# Fitting a nanobody to the surface of RsfS

How does a binder cover a patch of oily and aromatic side chains when charged groups lie right beside it? That was the problem posed by this site on the ribosomal silencing factor RsfS from Planctomycetota, where loops, strands and helical residues all contribute to one surface.

Nanobody variants were compared one at a time with the best design so far, the incumbent. All structures and outcomes here were computed, and none was measured in an experiment.

Target sequence: MSSLERACLCARVCEQFKGQDIVVLDVTKITPLFDYFIITTANNQRQAHAIAEEIRVLMKQDHANRRNIEGKDSNWILGDYGDVVLHIFTDDARELYDLERLWGDAPQLDWQSHKPADSQ

Starting nanobody: QVQLQESGGGLVQPGGSLRLSCAASGFTFSYDVASWVRQAPEKGLEWVSTITQKGSETYYKDSVKGRFTVSRDNAKNTLYLQMNSLKPEDAAQYYCARLDMWTSALFIKGGGLRGQGTQVTVSS

## The target's loop and neighboring strands

The first variant combined two nanobody mutations, Y59G in CDR2 and L99K in CDR3. Y59 had rested on the target's loop residues K29, I30 and P32, and L99 on its T31, L33 and W103. The pair scored far below the start, and no reliable binding pose emerged. Removing an aromatic ring or putting a charge among nonpolar groups could each have been responsible.

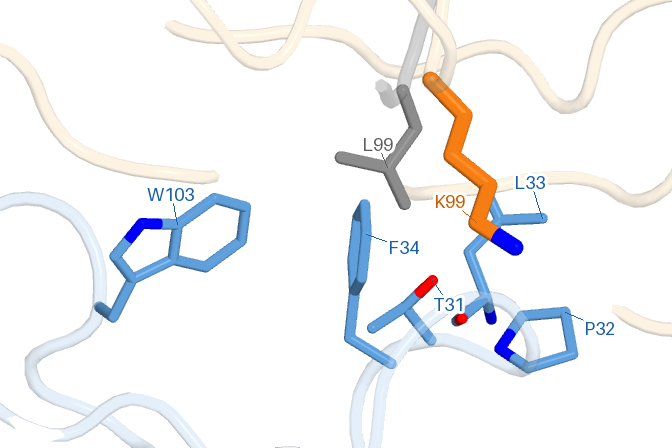
L99K laid onto the earlier design's pose, with the old side chain gray, the new one orange, and target residues including T31, L33 and W103 blue. Throughout, dashed lines are the polar contacts of just the one model drawn; the text follows the consensus of the predictions, so the two can differ.

M101I altered a CDR3 methionine that touched only the target's F34. It scored level with the incumbent and was not kept. Isoleucine also reached the target's strand residues L78, D80 and V85, but the wider contact brought no predicted benefit.

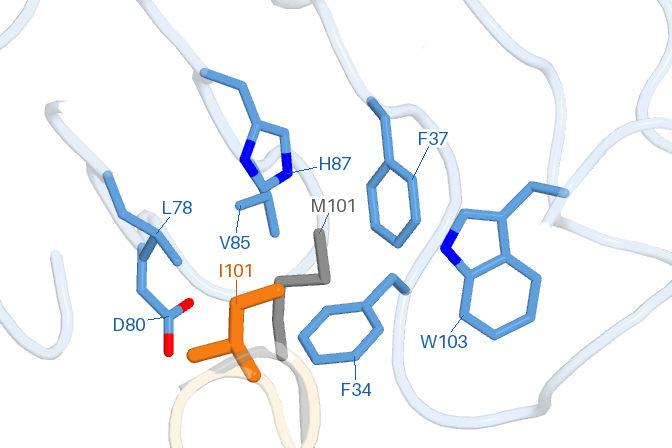
M101I beside target residues F34, L78, D80 and V85.

Next came A34M in CDR1 with S104I in CDR3, replacing two residues that had no consistent contact with RsfS. This variant scored above the start and became the incumbent. M34 stayed off the target, while I104 met the target's W103 and nanobody T52 settled against target P32. New nonpolar packing on the tryptophan may have helped, but neither mutation was tried alone.

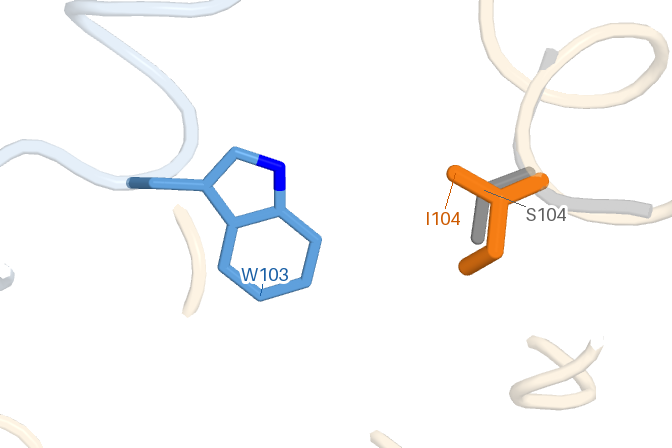
S104I next to the target's W103.

## CDR3 and the aromatic patch

K109Y replaced a CDR3 lysine that lay against the target's I69, W76 and Y97 and hydrogen-bonded to the I69 backbone. The result fell far below the incumbent, and the nanobody could not be placed with confidence. A rigid ring probably could not follow the path of the slender, flexible lysine.

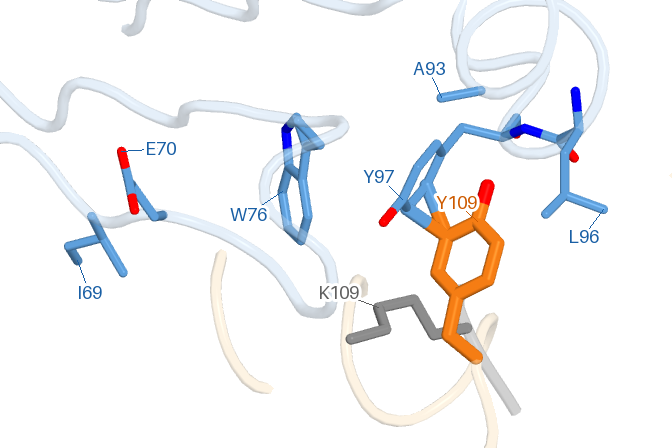
K109Y near target residues I69, W76 and Y97.

One position earlier, I108S changed an isoleucine that bridged the target's strand residue W76 and helical residues Y97 and L102. It scored far below the incumbent, with no dependable pose. Small, polar serine presumably left this hydrophobic cluster uncovered.

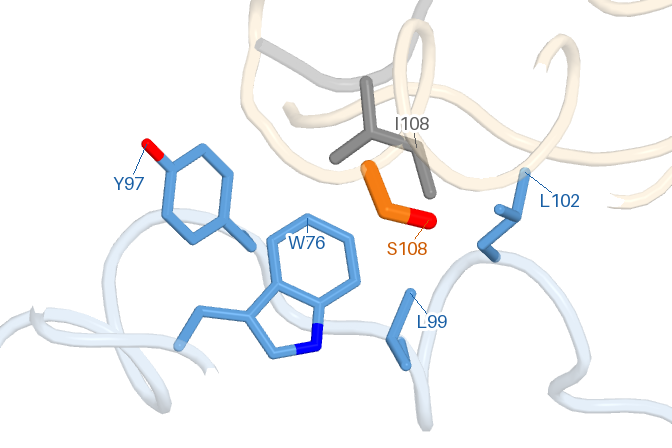
I108S among the target's W76, Y97, L99 and L102.

Nanobody L99, which now touched only the target's W103, was mutated in L99P. This variant came in below the incumbent. Proline contacted target L33 instead, and nanobody T52 lost target P32. The shorter reach or constrained backbone of proline may explain the drop.

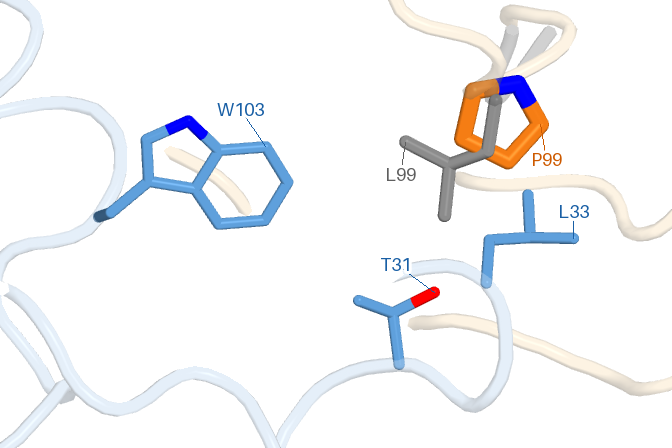
L99P with target residues T31, L33 and W103.

A105L enlarged a CDR3 alanine that sat against the target's W76. It scored about even with the incumbent, so alanine stayed. Leucine still touched W76, while nanobody Y59 gained target T31 and nanobody L99 gained target L33. The position appeared to have room for extra bulk without rewarding it.

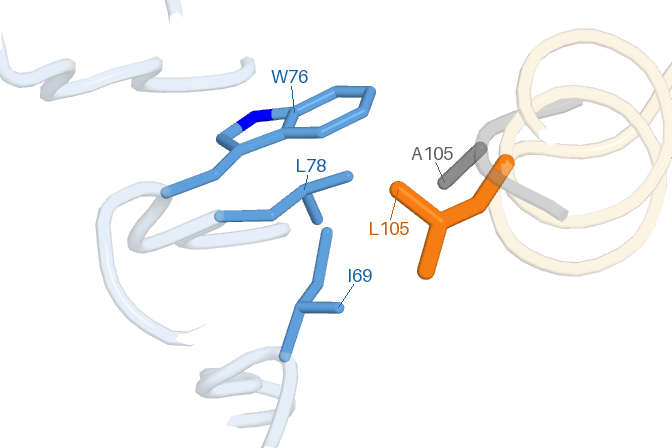
A105L beside target residues I69, W76 and L78.

## CDR3 against the strands

M101I was then tried on the design carrying A34M and S104I, where methionine already touched the target's F34, L78 and V85. This time it scored above the incumbent and was carried forward. Isoleucine kept those partners and added D80, while nanobody I104 gained target F37. I101 had the same partners in the earlier attempt, so the benefit probably depended on its surroundings in the nanobody.

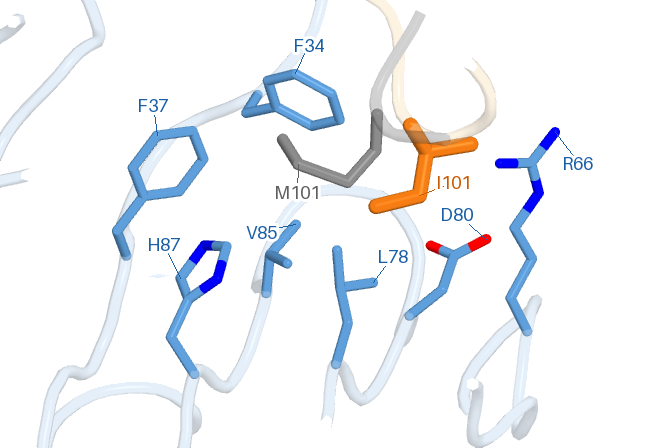
M101I with target residues F34, F37, L78, D80 and V85.

I104E put a carboxylate in place of the isoleucine lying on the target's F37 and W103. It landed far below the new incumbent and yielded no trustworthy pose. The likely cost was stripping water from a charge to fit it between aromatic rings.

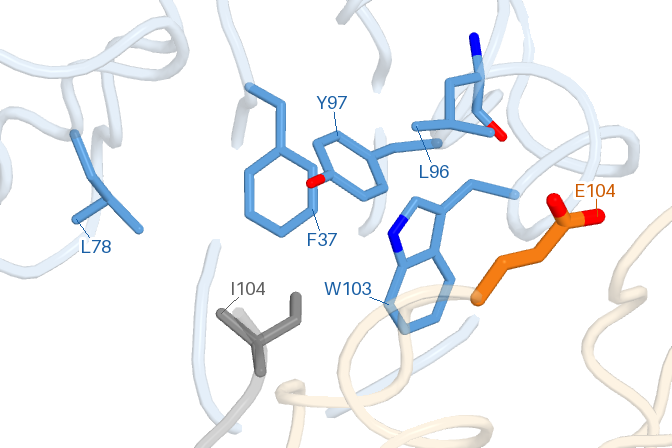
I104E laid onto the earlier design's pose, near target residues F37 and W103.

I101W introduced a large ring where isoleucine met the target's F34, L78, D80 and V85. The variant scored far below the incumbent. Tryptophan retained all those partners except V85, but the pose shifted, suggesting that a space suited to methionine or isoleucine could not easily hold an indole.

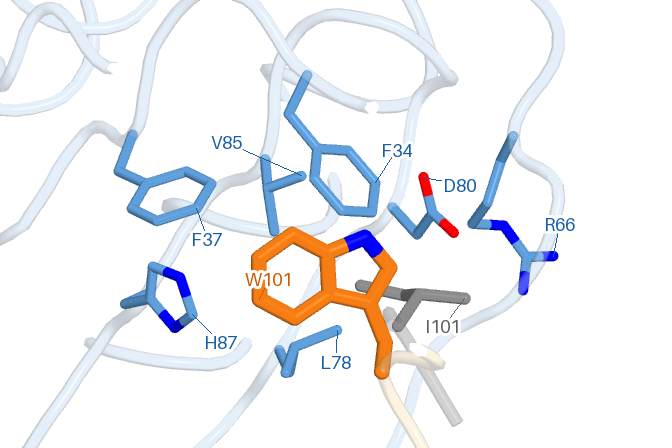
I101W among target residues F34, L78, D80 and V85.

## Around CDR2 and CDR3

E57G removed a CDR2 side chain that made no lasting contact with the target. It scored far below the incumbent. Glycine made no contact either, yet nanobody I104 left the target's F37 and W103 for W76. Local contacts did not explain the loss, though a more flexible CDR2 or the missing negative charge might.

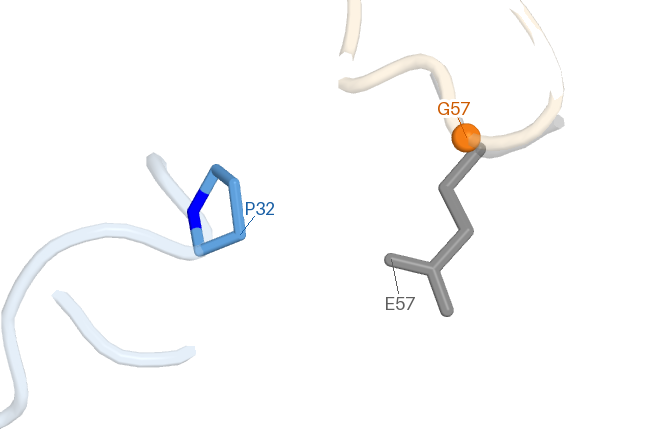
E57G near the target's P32.

Back in CDR3, K109P replaced the lysine resting on the target's W76 and Y97. This also finished far below the incumbent. Proline had no stable target partner. Nanobody F107 gained target L102, but nanobody V37 lost it, I104 lost target W103, and T50 lost its hydrogen bond to the target's I30 backbone. Together with K109Y, this suggested a need for both length and flexibility here.

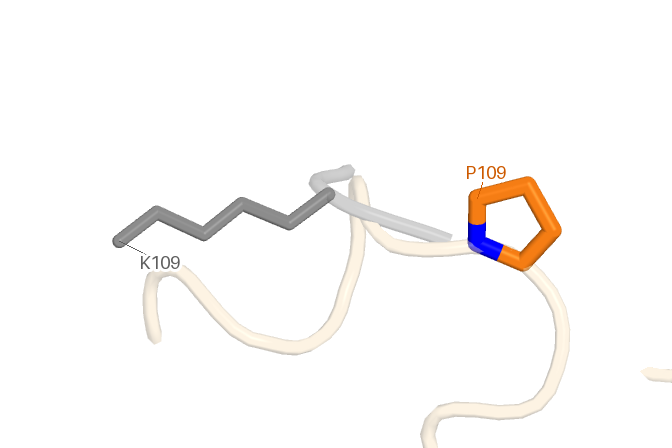
K109P, with the old binder laid onto the new pose and no target residue close enough to draw.

L99V and I101E were made together, changing the leucine on the target's W103 and the isoleucine on its F34, L78, D80 and V85. The pair scored far below the incumbent. V99 touched target L33, E101 disengaged, and the nanobody lost contacts elsewhere with target F37, R101 and L102. Glutamate seemed a poor match for a nonpolar patch beside acidic D80, although its effect could not be separated from valine's.

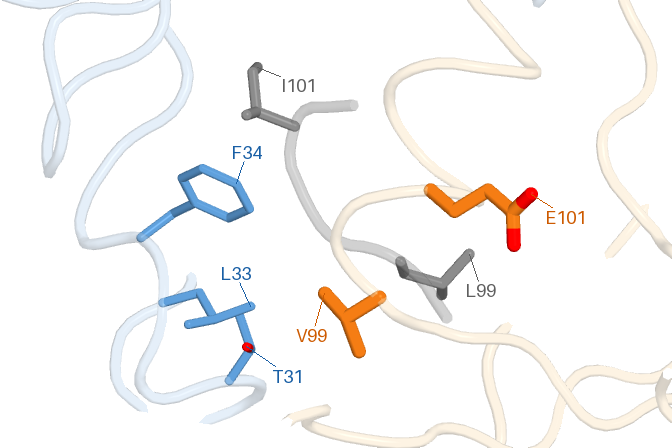
I101E and L99V near target T31, L33 and F34, with the old binder laid onto the new pose.

L99Y swapped that same leucine, in contact with target W103, for an aromatic residue. The variant dropped far below the incumbent. Tyrosine touched the target's T31, L33, F34 and W103, and nanobody W102 picked up target I69 and L78. However, nanobody V33, V37 and I104 lost target P32, L102 and F37, respectively. The ring may have won its contacts at the expense of the overall fit.

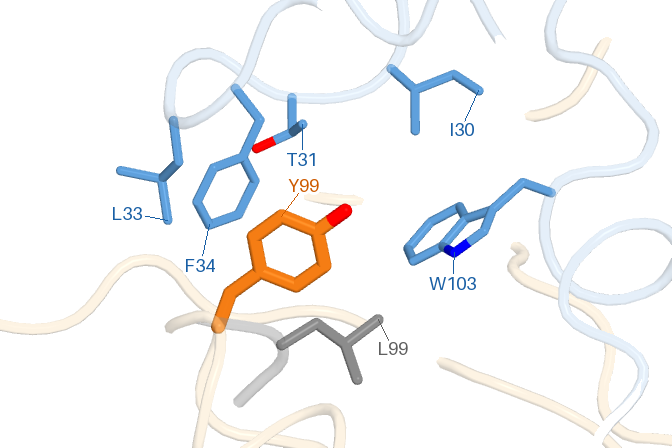
L99Y among target residues T31, L33, F34 and W103.

K54D reversed the charge of a CDR2 residue with no persistent target contact. It scored above the incumbent and was kept. D54 also stayed clear of RsfS, but nanobody W47, Y59 and W102 gained target D105, T31 and L78, respectively. Meanwhile, V33 lost target P32, and I104 lost target F37 and W103. These mixed changes offered no clear explanation, leaving longer-range electrostatics or loop shape as possibilities.

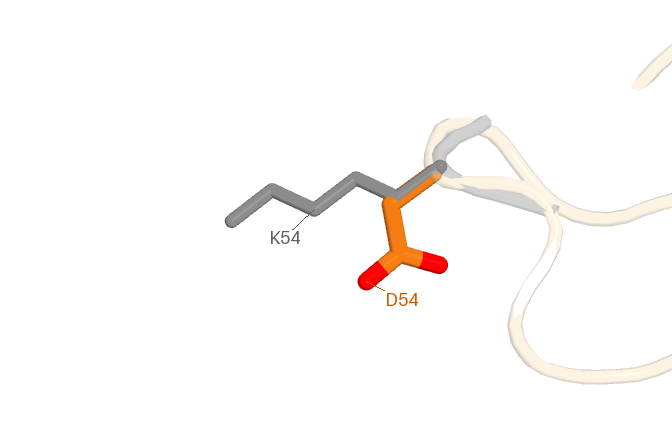
K54D, with no target residue close enough to draw.

## The whole interface

The best design carried A34M, K54D, M101I and S104I. It scored far above the start, and its interface was predicted with confidence.

Final nanobody: QVQLQESGGGLVQPGGSLRLSCAASGFTFSYDVMSWVRQAPEKGLEWVSTITQDGSETYYKDSVKGRFTVSRDNAKNTLYLQMNSLKPEDAAQYYCARLDIWTIALFIKGGGLRGQGTQVTVSS

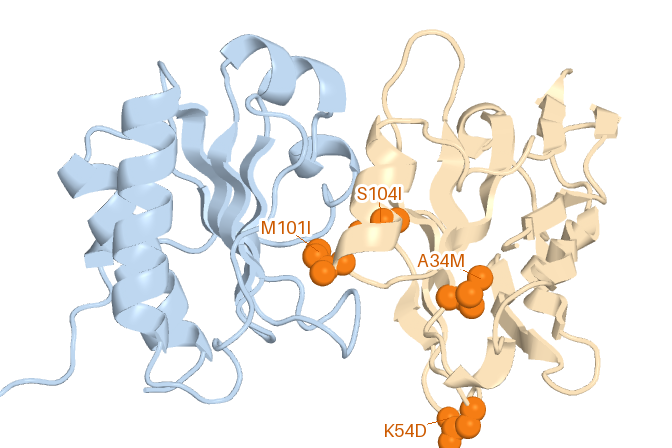
The final complex, with the target pale blue, the nanobody pale orange and side chains that differ from the start as orange spheres.

The predictions favored medium-sized aliphatic side chains in CDR3: leucine at 99 by the target's loop, isoleucine at 101 against its F34 and strands, and isoleucine at 108 against its W76, Y97 and L102. Lysine at 109 outdid both tyrosine and proline. Isoleucine at 104 was strongly preferred to glutamate, despite having no steady contact in the final model, and position 105 accepted alanine or leucine.

Around this core, nanobody Y59 covered the target's loop, framework L45 and W47 formed backbone hydrogen bonds with target L102, and K61 made a salt bridge with target D105. None of these was tested alone. Away from direct contact, the models favored acidic residues at CDR2 positions 54 and 57.

For predicted binding, the changes to avoid were large rings at 99, 101 or 109, proline at 99 or 109, serine at 108, glycine at 57, and charge at 104 and probably at 99 and 101. The models favored nonpolar side chains that fitted without displacing the rest of the interface.